Minibinder design against Staphylococcus heptaprenyl pyrophosphate synthase subunit A

The target is subunit A of heptaprenyl pyrophosphate synthase from Staphylococcus.

Target sequence: MDSTLSTLKNQIDRKLNGIHSHEPIQYNHQLAHVLDAQDILPDAKLACLAIDTSMSHLDSITSSHLSKNAILIGDLISAHFYTLTASINDSEYLEAMSNAIIKVNELKTALHYKTLSHDAIKDAVRYIETIFPAITIQHFNPNVELSNAKDSLIQYASENYPAYLKDYSETELEAIFNELRSNIK

Starting binder: MDEIELLIFSKFMSAFAPFGKVDPETIKKVFKELEDLIQYFLKSGSSSPEEIREKMFKIMEKLFE

Predicted complex (target, then binder):
Amino acid sequence: MDSTLSTLKNQIDRKLNGIHSHEPIQYNHQLAHVLDAQDILPDAKLACLAIDTSMSHLDSITSSHLSKNAILIGDLISAHFYTLTASINDSEYLEAMSNAIIKVNELKTALHYKTLSHDAIKDAVRYIETIFPAITIQHFNPNVELSNAKDSLIQYASENYPAYLKDYSETELEAIFNELRSNIK
Amino acid sequence: MDEIELLIFSKFMSAFAPFGKVDPETIKKVFKELEDLIQYFLKSGSSSPEEIREKMFKIMEKLFE
Repeated sequence: MDSTLSTLKNQIDRKLNGIHSHEPIQYNHQLAHVLDAQDILPDAKLACLAIDTSMSHLDSITSSHLSKNAILIGDLISAHFYTLTASINDSEYLEAMSNAIIKVNELKTALHYKTLSHDAIKDAVRYIETIFPAITIQHFNPNVELSNAKDSLIQYASENYPAYLKDYSETELEAIFNELRSNIK
Repeated sequence: MDEIELLIFSKFMSAFAPFGKVDPETIKKVFKELEDLIQYFLKSGSSSPEEIREKMFKIMEKLFE
């Protein structure tokens, strides 16, 4: 059922073979489901899940719980993302994903320093939670309607708050996600 | 502390995307070298965050040569 997740997990576990005692890697199960529903290159599904996994892993590292090994594991998964995209050999896809990574990092920084208006916070969260599958699916299958997939990713994030929002109160998070979900048809 | 600087570097490295104009074989080679280096650091455990950052950056520089 979660073919993309199982495959990526096996790939990363093999790379971590012989390395004892590491932080567990959390995978976005809803993103994996969205990708598994798509008739696109398997490596594109893996690349999309890999960069999401890497960036989420790095997001979970706090100044009070710094771990050199946790940082390196995030870097390993990022390197795997770039190896996958190189194998796809599609320069437009690589460029689109790279630009999205830059934008996601800019938005997460703005969210952390709380420099955004409430409406901009909503737009940032929607972008971060949907941009990688949106690029991946539309690039390889341009006629696919994405609204249901995007809605399911937002719903999942409302039930599993992303680490980049860890400095937001429960009240703030409820307001953000209630408004984001109110746009789901 | 040095781990904080490594984390900052790693977040920039995830955004330090090779632009689509770099040869795919060069991308594969560089990121395979990077994977090998990361695996080495994970197995050894003794390297300082500064050493890790410096060696990883040196490999990443090959994307721009």

All structures and outcomes here are predictions, with no affinity measurements behind them.

Trial 1 makes the substitutions E3D, S10Q and F41M in the starting binder, and predicted affinity is lower. Binder Ser10 hydrogen-bonds to target Asp75, whereas the longer Gln10 bonds to target Asp59. Binder position 3 leaves target Leu66 for His112, and binder Met41 meets target Leu72. The whole binder shifts, so the new bonds may come at the cost of a better placement.

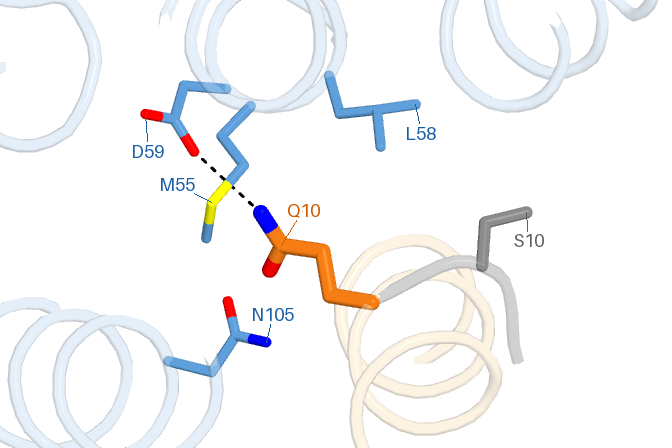
S10Q near target Leu58, Asp59 and Asn105, with the old binder overlaid on the new pose, the old side chain gray, the new one orange and target residues blue. Each close-up shows one of several predicted models, with close polar atoms joined by dashes; the description keeps to bonds found in a majority of the models.

Trial 2, S14V with P24Y, leaves predicted affinity about the same. Binder Val14 keeps a backbone hydrogen bond with target Tyr82 and adds target Met55, while binder Tyr24 spreads across target Ala86, Ser87 and Asn89. The added contact brings no evident benefit, and the starting binder remains the working design.

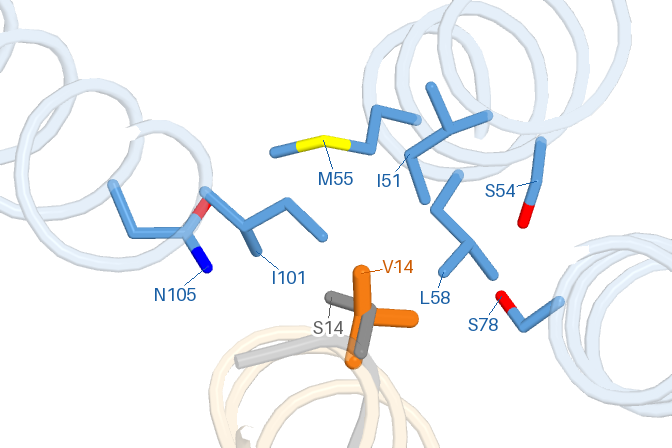
S14V among target Ile51, Met55, Leu58 and Ser78.

With K11Q, A17Y and E35Y in trial 3, predicted affinity is far lower. Binder Gln11 preserves the lysine's contacts, but Tyr17 loses the alanine's packing against target Tyr82. Binder Tyr35 still lies against target Lys15 and Leu76, without the glutamate's salt bridge to Lys15. Either new ring may be too bulky for its site.

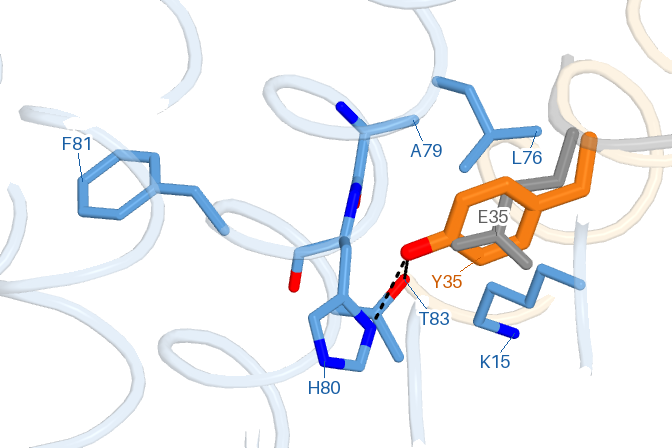
E35Y beside target Lys15, Leu76 and His80.

Trial 4 pairs M1L with M56G and lowers predicted affinity. Binder Leu1 only grazes target Leu66, where the methionine rested. In the binder's third helix, Gly56 has no side chain to replace Met56 against target Asp75, and glycine may also loosen that helix.

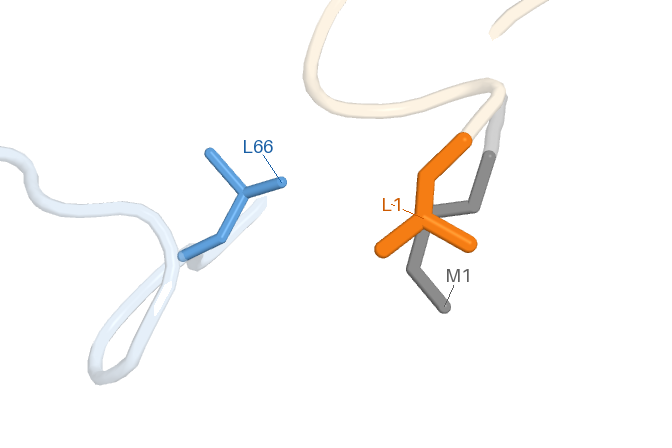
M1L next to target Leu66.

Trial 5 introduces A17L, G20F and L42I, with predicted affinity essentially unchanged. Binder Leu17 exchanges target Tyr82 for Asn99 and Ile102, and Phe20, in a binder loop, covers target Leu94 and Glu95. Binder Ile42 keeps most of the leucine's partners but drops target Ile73. The gains and losses may cancel.

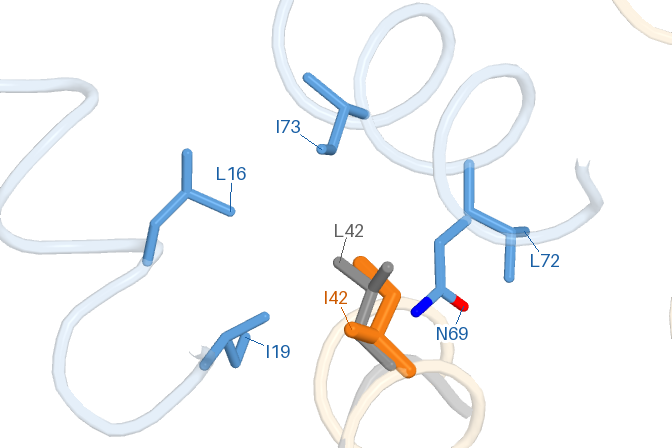
L42I among target Ile19, Asn69, Leu72 and Ile73.

For L7W and S10K in trial 6, predicted affinity is lower. Binder Leu7 fits against the hydrophobic target residues Ile61 and Ile71, while the larger Trp7 meets target Thr109 instead. Binder Lys10 bonds to the target backbone at Leu58 and Ile61 and, despite its positive charge, does not pair with target Asp75. As in trial 1, losing the serine's hydrogen bond is a plausible cost.

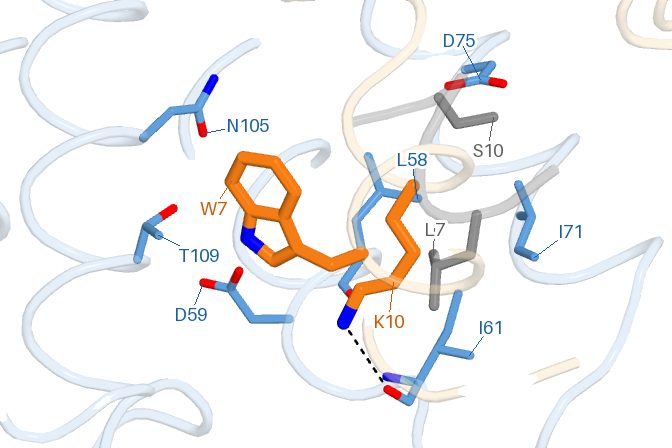
S10K and L7W near target Leu58, Ile61, Asp75 and Thr109.

Trial 7 combines E3I and E35V, and predicted affinity holds about level. Binder Ile3 stays on target Leu66. Binder Val35 keeps target Leu76 but gives up the salt bridge to target Lys15, while binder Leu34 gains target Ala79. The salt bridge thus appears dispensable, at least with these accompanying changes.

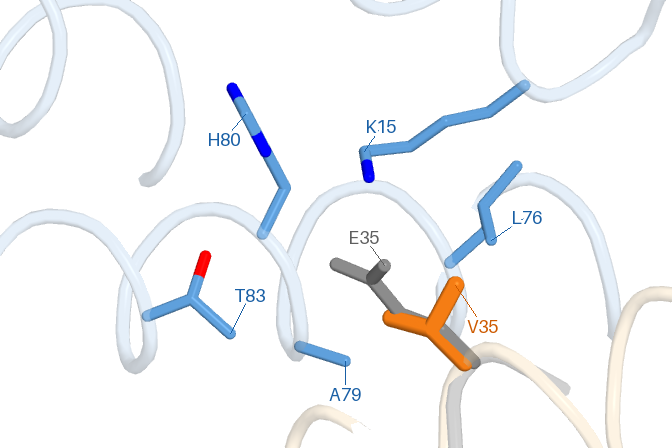
E35V beside target Lys15, Leu76 and Ala79.

Trial 8 applies S14L and P18G, still to the starting binder, and predicted affinity is higher. Binder Leu14 retains the backbone hydrogen bond with target Tyr82 and adds packing against target Ser78, perhaps filling space that neither serine nor valine reaches. Binder Gly18, like the proline before it, only brushes the target, though removing proline could let the end of the first helix settle differently. Either substitution may be responsible, and both enter the working design.

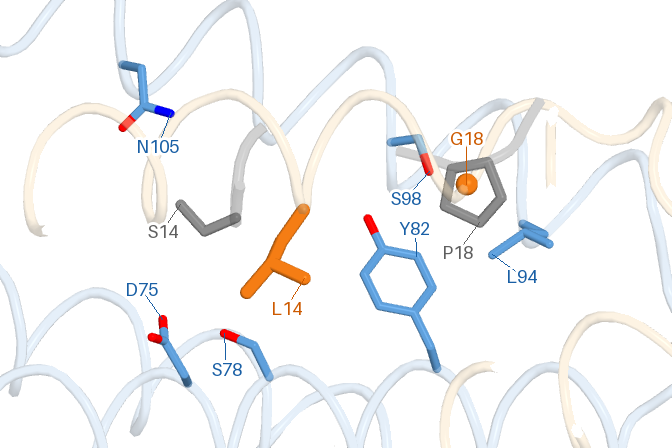
S14L and P18G near target Ser78, Tyr82, Leu94 and Ser98.

F19Y and I52G, in trial 9, give lower predicted affinity than the new working design. Binder Phe19 rests on target Ile102, and binder Ile52 on target Lys68 and Leu72, while neither replacement holds a lasting contact. The backbone bond from binder Gly45 to target Lys68 also disappears, as does the packing of binder Met56, which suggests that Ile52 helps position the third helix and the loop before it.

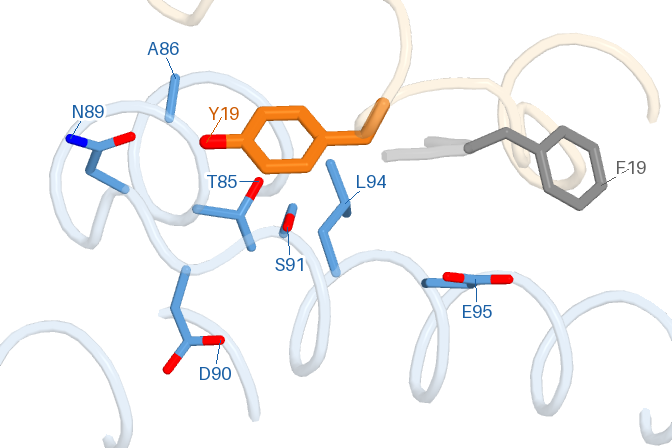
F19Y near target Ala86, Asn89 and Leu94.

Trial 10 makes A17V and F41I, which yield higher predicted affinity. The binder's Ala17 and Phe41 scarcely reach the target, whereas Val17 packs against target Tyr82 and Leu94, and Ile41 against target Leu72. Compact, branched side chains seem to suit these hydrophobic patches, although their separate effects are unknown. Binder Ser46 also gains a backbone bond to target Lys68, while some packing is lost elsewhere. Both substitutions are carried forward.

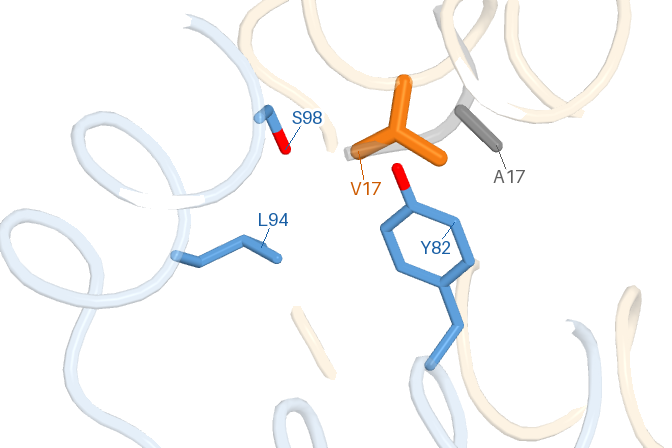
A17V beside target Tyr82, Leu94 and Ser98.

In trial 11, L7A, L14M and A15V bring predicted affinity lower. The binder's Met14 and Val15 both broaden their contacts, reaching target Asp75 and Ile101 respectively, among others. However, binder Leu7 spans target Leu58, Ile61, Leu66 and Ile71 in the working design, and Ala7 retains only Ile71. Uncovering that hydrophobic cluster probably outweighs the additions.

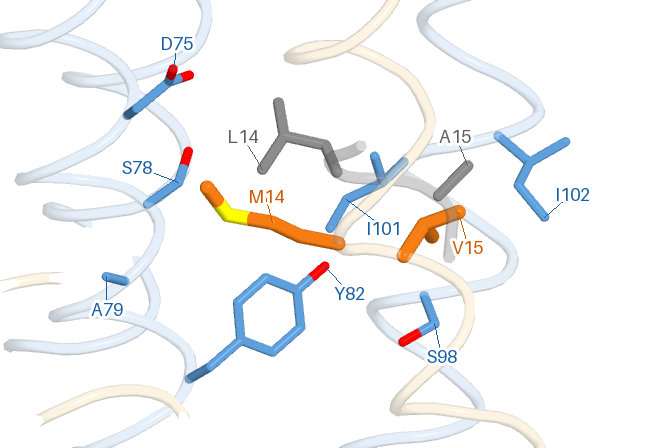
L14M and A15V among target Asp75, Ser78, Tyr82, Ile101 and Ile102.

Trial 12 tests P24Y with E35F, and predicted affinity is much lower. Binder Tyr24 keeps target Ala86 but loses Asn89. Binder Phe35 lies against target Lys15 and Leu76 with no salt bridge. Since P24Y is tolerated in trial 2, suspicion falls on position 35. Valine there also lacks the bridge, so aromatic bulk is a likelier problem than lost charge alone.

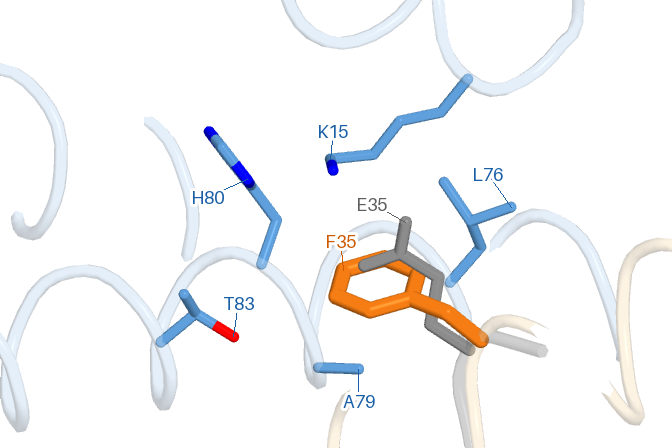
E35F beside target Lys15, Leu76 and His80.

After A15I, F31L and I38A in trial 13, predicted affinity is far lower. The binder cannot be placed reliably on the target, so no new contacts are available to explain the result. In the working design, binder Ala15 hardly touches the target, but Phe31 covers target Ala79 and Tyr82, and Ile38 covers target Leu72, Asp75 and Leu76. Shrinking both may undermine the second helix's hold.

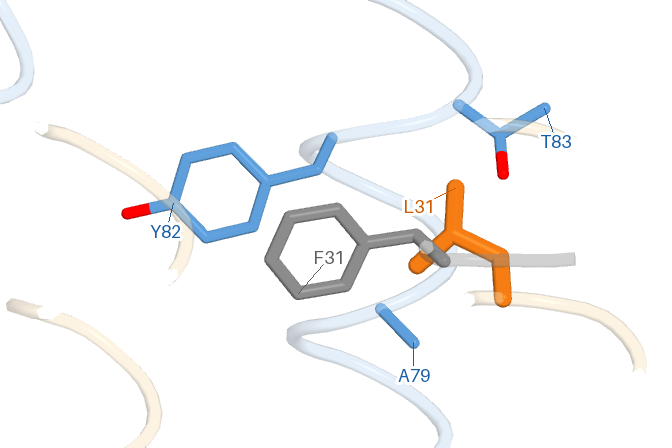
F31L near target Ala79, Tyr82 and Thr83.

Trial 14 combines K28W with F31L, and predicted affinity comes out lower. Binder position 28 moves from target Ala86 to Thr83, and binder Leu31 keeps the phenylalanine's partners. Despite gains elsewhere, the binder's Met13 and Ile27 lose target Asp75 and Tyr82 respectively, possibly reflecting a poorer fit. The milder outcome suggests that F31L alone does not account for trial 13.

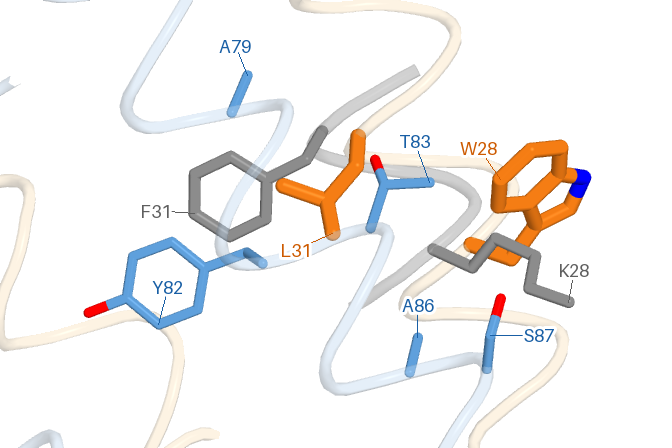
F31L and K28W near target Ala79, Tyr82, Thr83 and Ala86.

With M1S, I4E and I27V in trial 15, predicted affinity is higher. Binder Ser1 skims target Leu66, and Glu4 packs there as the isoleucine did, so polar residues appear acceptable at this end. Binder Val27 keeps target Tyr82 and Ala86 and adds Leu94, while binder Leu14, Val17 and Pro24 gain target Ile51, Ser98 and Ser91 respectively. The smaller valine may let the helices sit closer, but its effect is not isolated. All three substitutions join the working design.

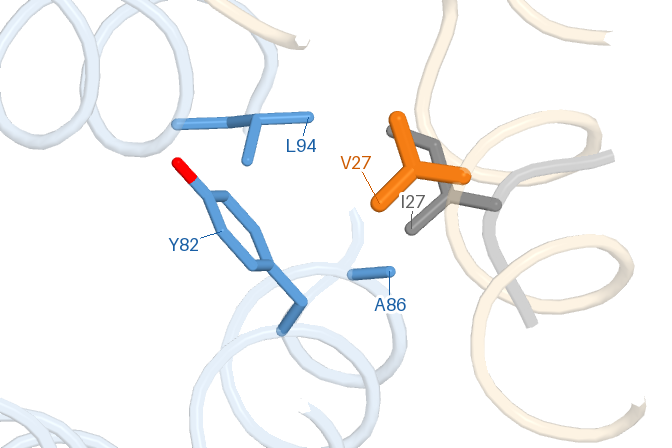
I27V among target Tyr82, Ala86 and Leu94.

Trial 16, A15N with S47T, makes no appreciable difference to predicted affinity. Binder Asn15 turns the alanine's glancing contacts into packing with target Ile102 and a hydrogen bond to target Asn105. Binder Thr47 keeps its backbone bond to target Lys68, but binder Ser46 loses its own, which may help offset the gain. Neither substitution is kept.

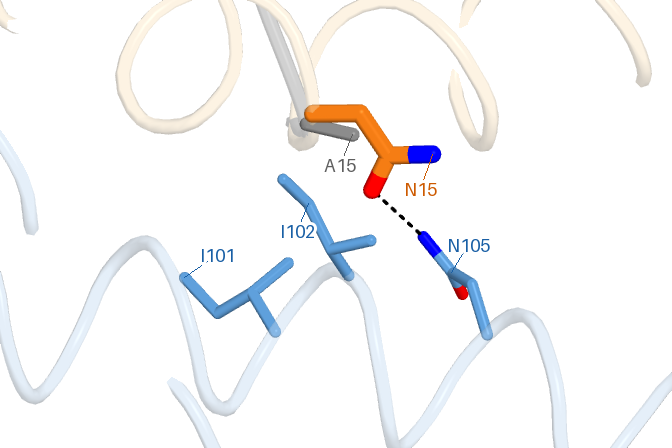
A15N beside target Ile101, Ile102 and Asn105.

The best design is that of trial 15, carrying M1S, I4E, S14L, A17V, P18G, I27V and F41I. Its predicted affinity is far higher than the starting binder's, and its interface is modelled with confidence.

Final binder: SDEEELLIFSKFMLAFVGFGKVDPETVKKVFKELEDLIQYILKSGSSSPEEIREKMFKIMEKLFE

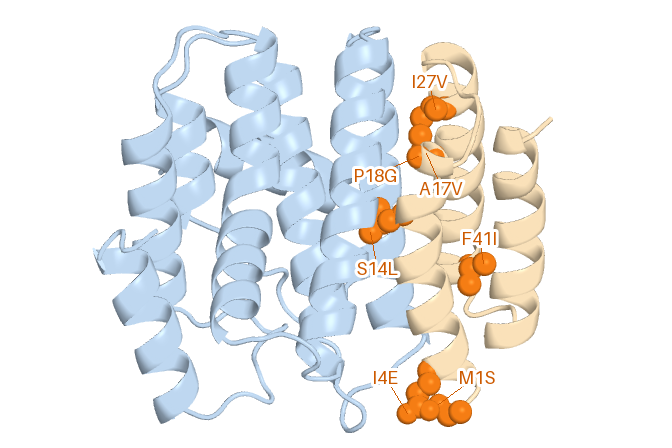
The final complex, with the target pale blue, the binder pale orange and side chains that differ from the start as orange spheres.

Against this target, the predictions favor helices lined mostly with medium-sized hydrophobic side chains. On the binder's first helix, that means Leu7 over target Leu58, Ile61, Leu66 and Ile71, Leu14 against target Ile51 and Ser78, Val17 at target Tyr82, and Phe19 at target Ile102. On the second, binder Val27 and Phe31 meet target Tyr82, while binder Ile38, Ile41 and Leu42 gather around target Leu72, joined by Ile52 from the third helix. The favored polar contacts are a small hydrogen-bond donor at binder position 10 for target Asp75, and the backbone of binder loop 45 to 47 for target Lys68. Binder position 35 accepts glutamate, which pairs with target Lys15, or a compact valine.

Although every substitution is tested in combination, the predictions argue most strongly against aromatic rings at binder position 35 and against shrinking positions 31 and 38 together. They also disfavor long side chains at 10, alanine or tryptophan at 7, and glycine at 52 or 56.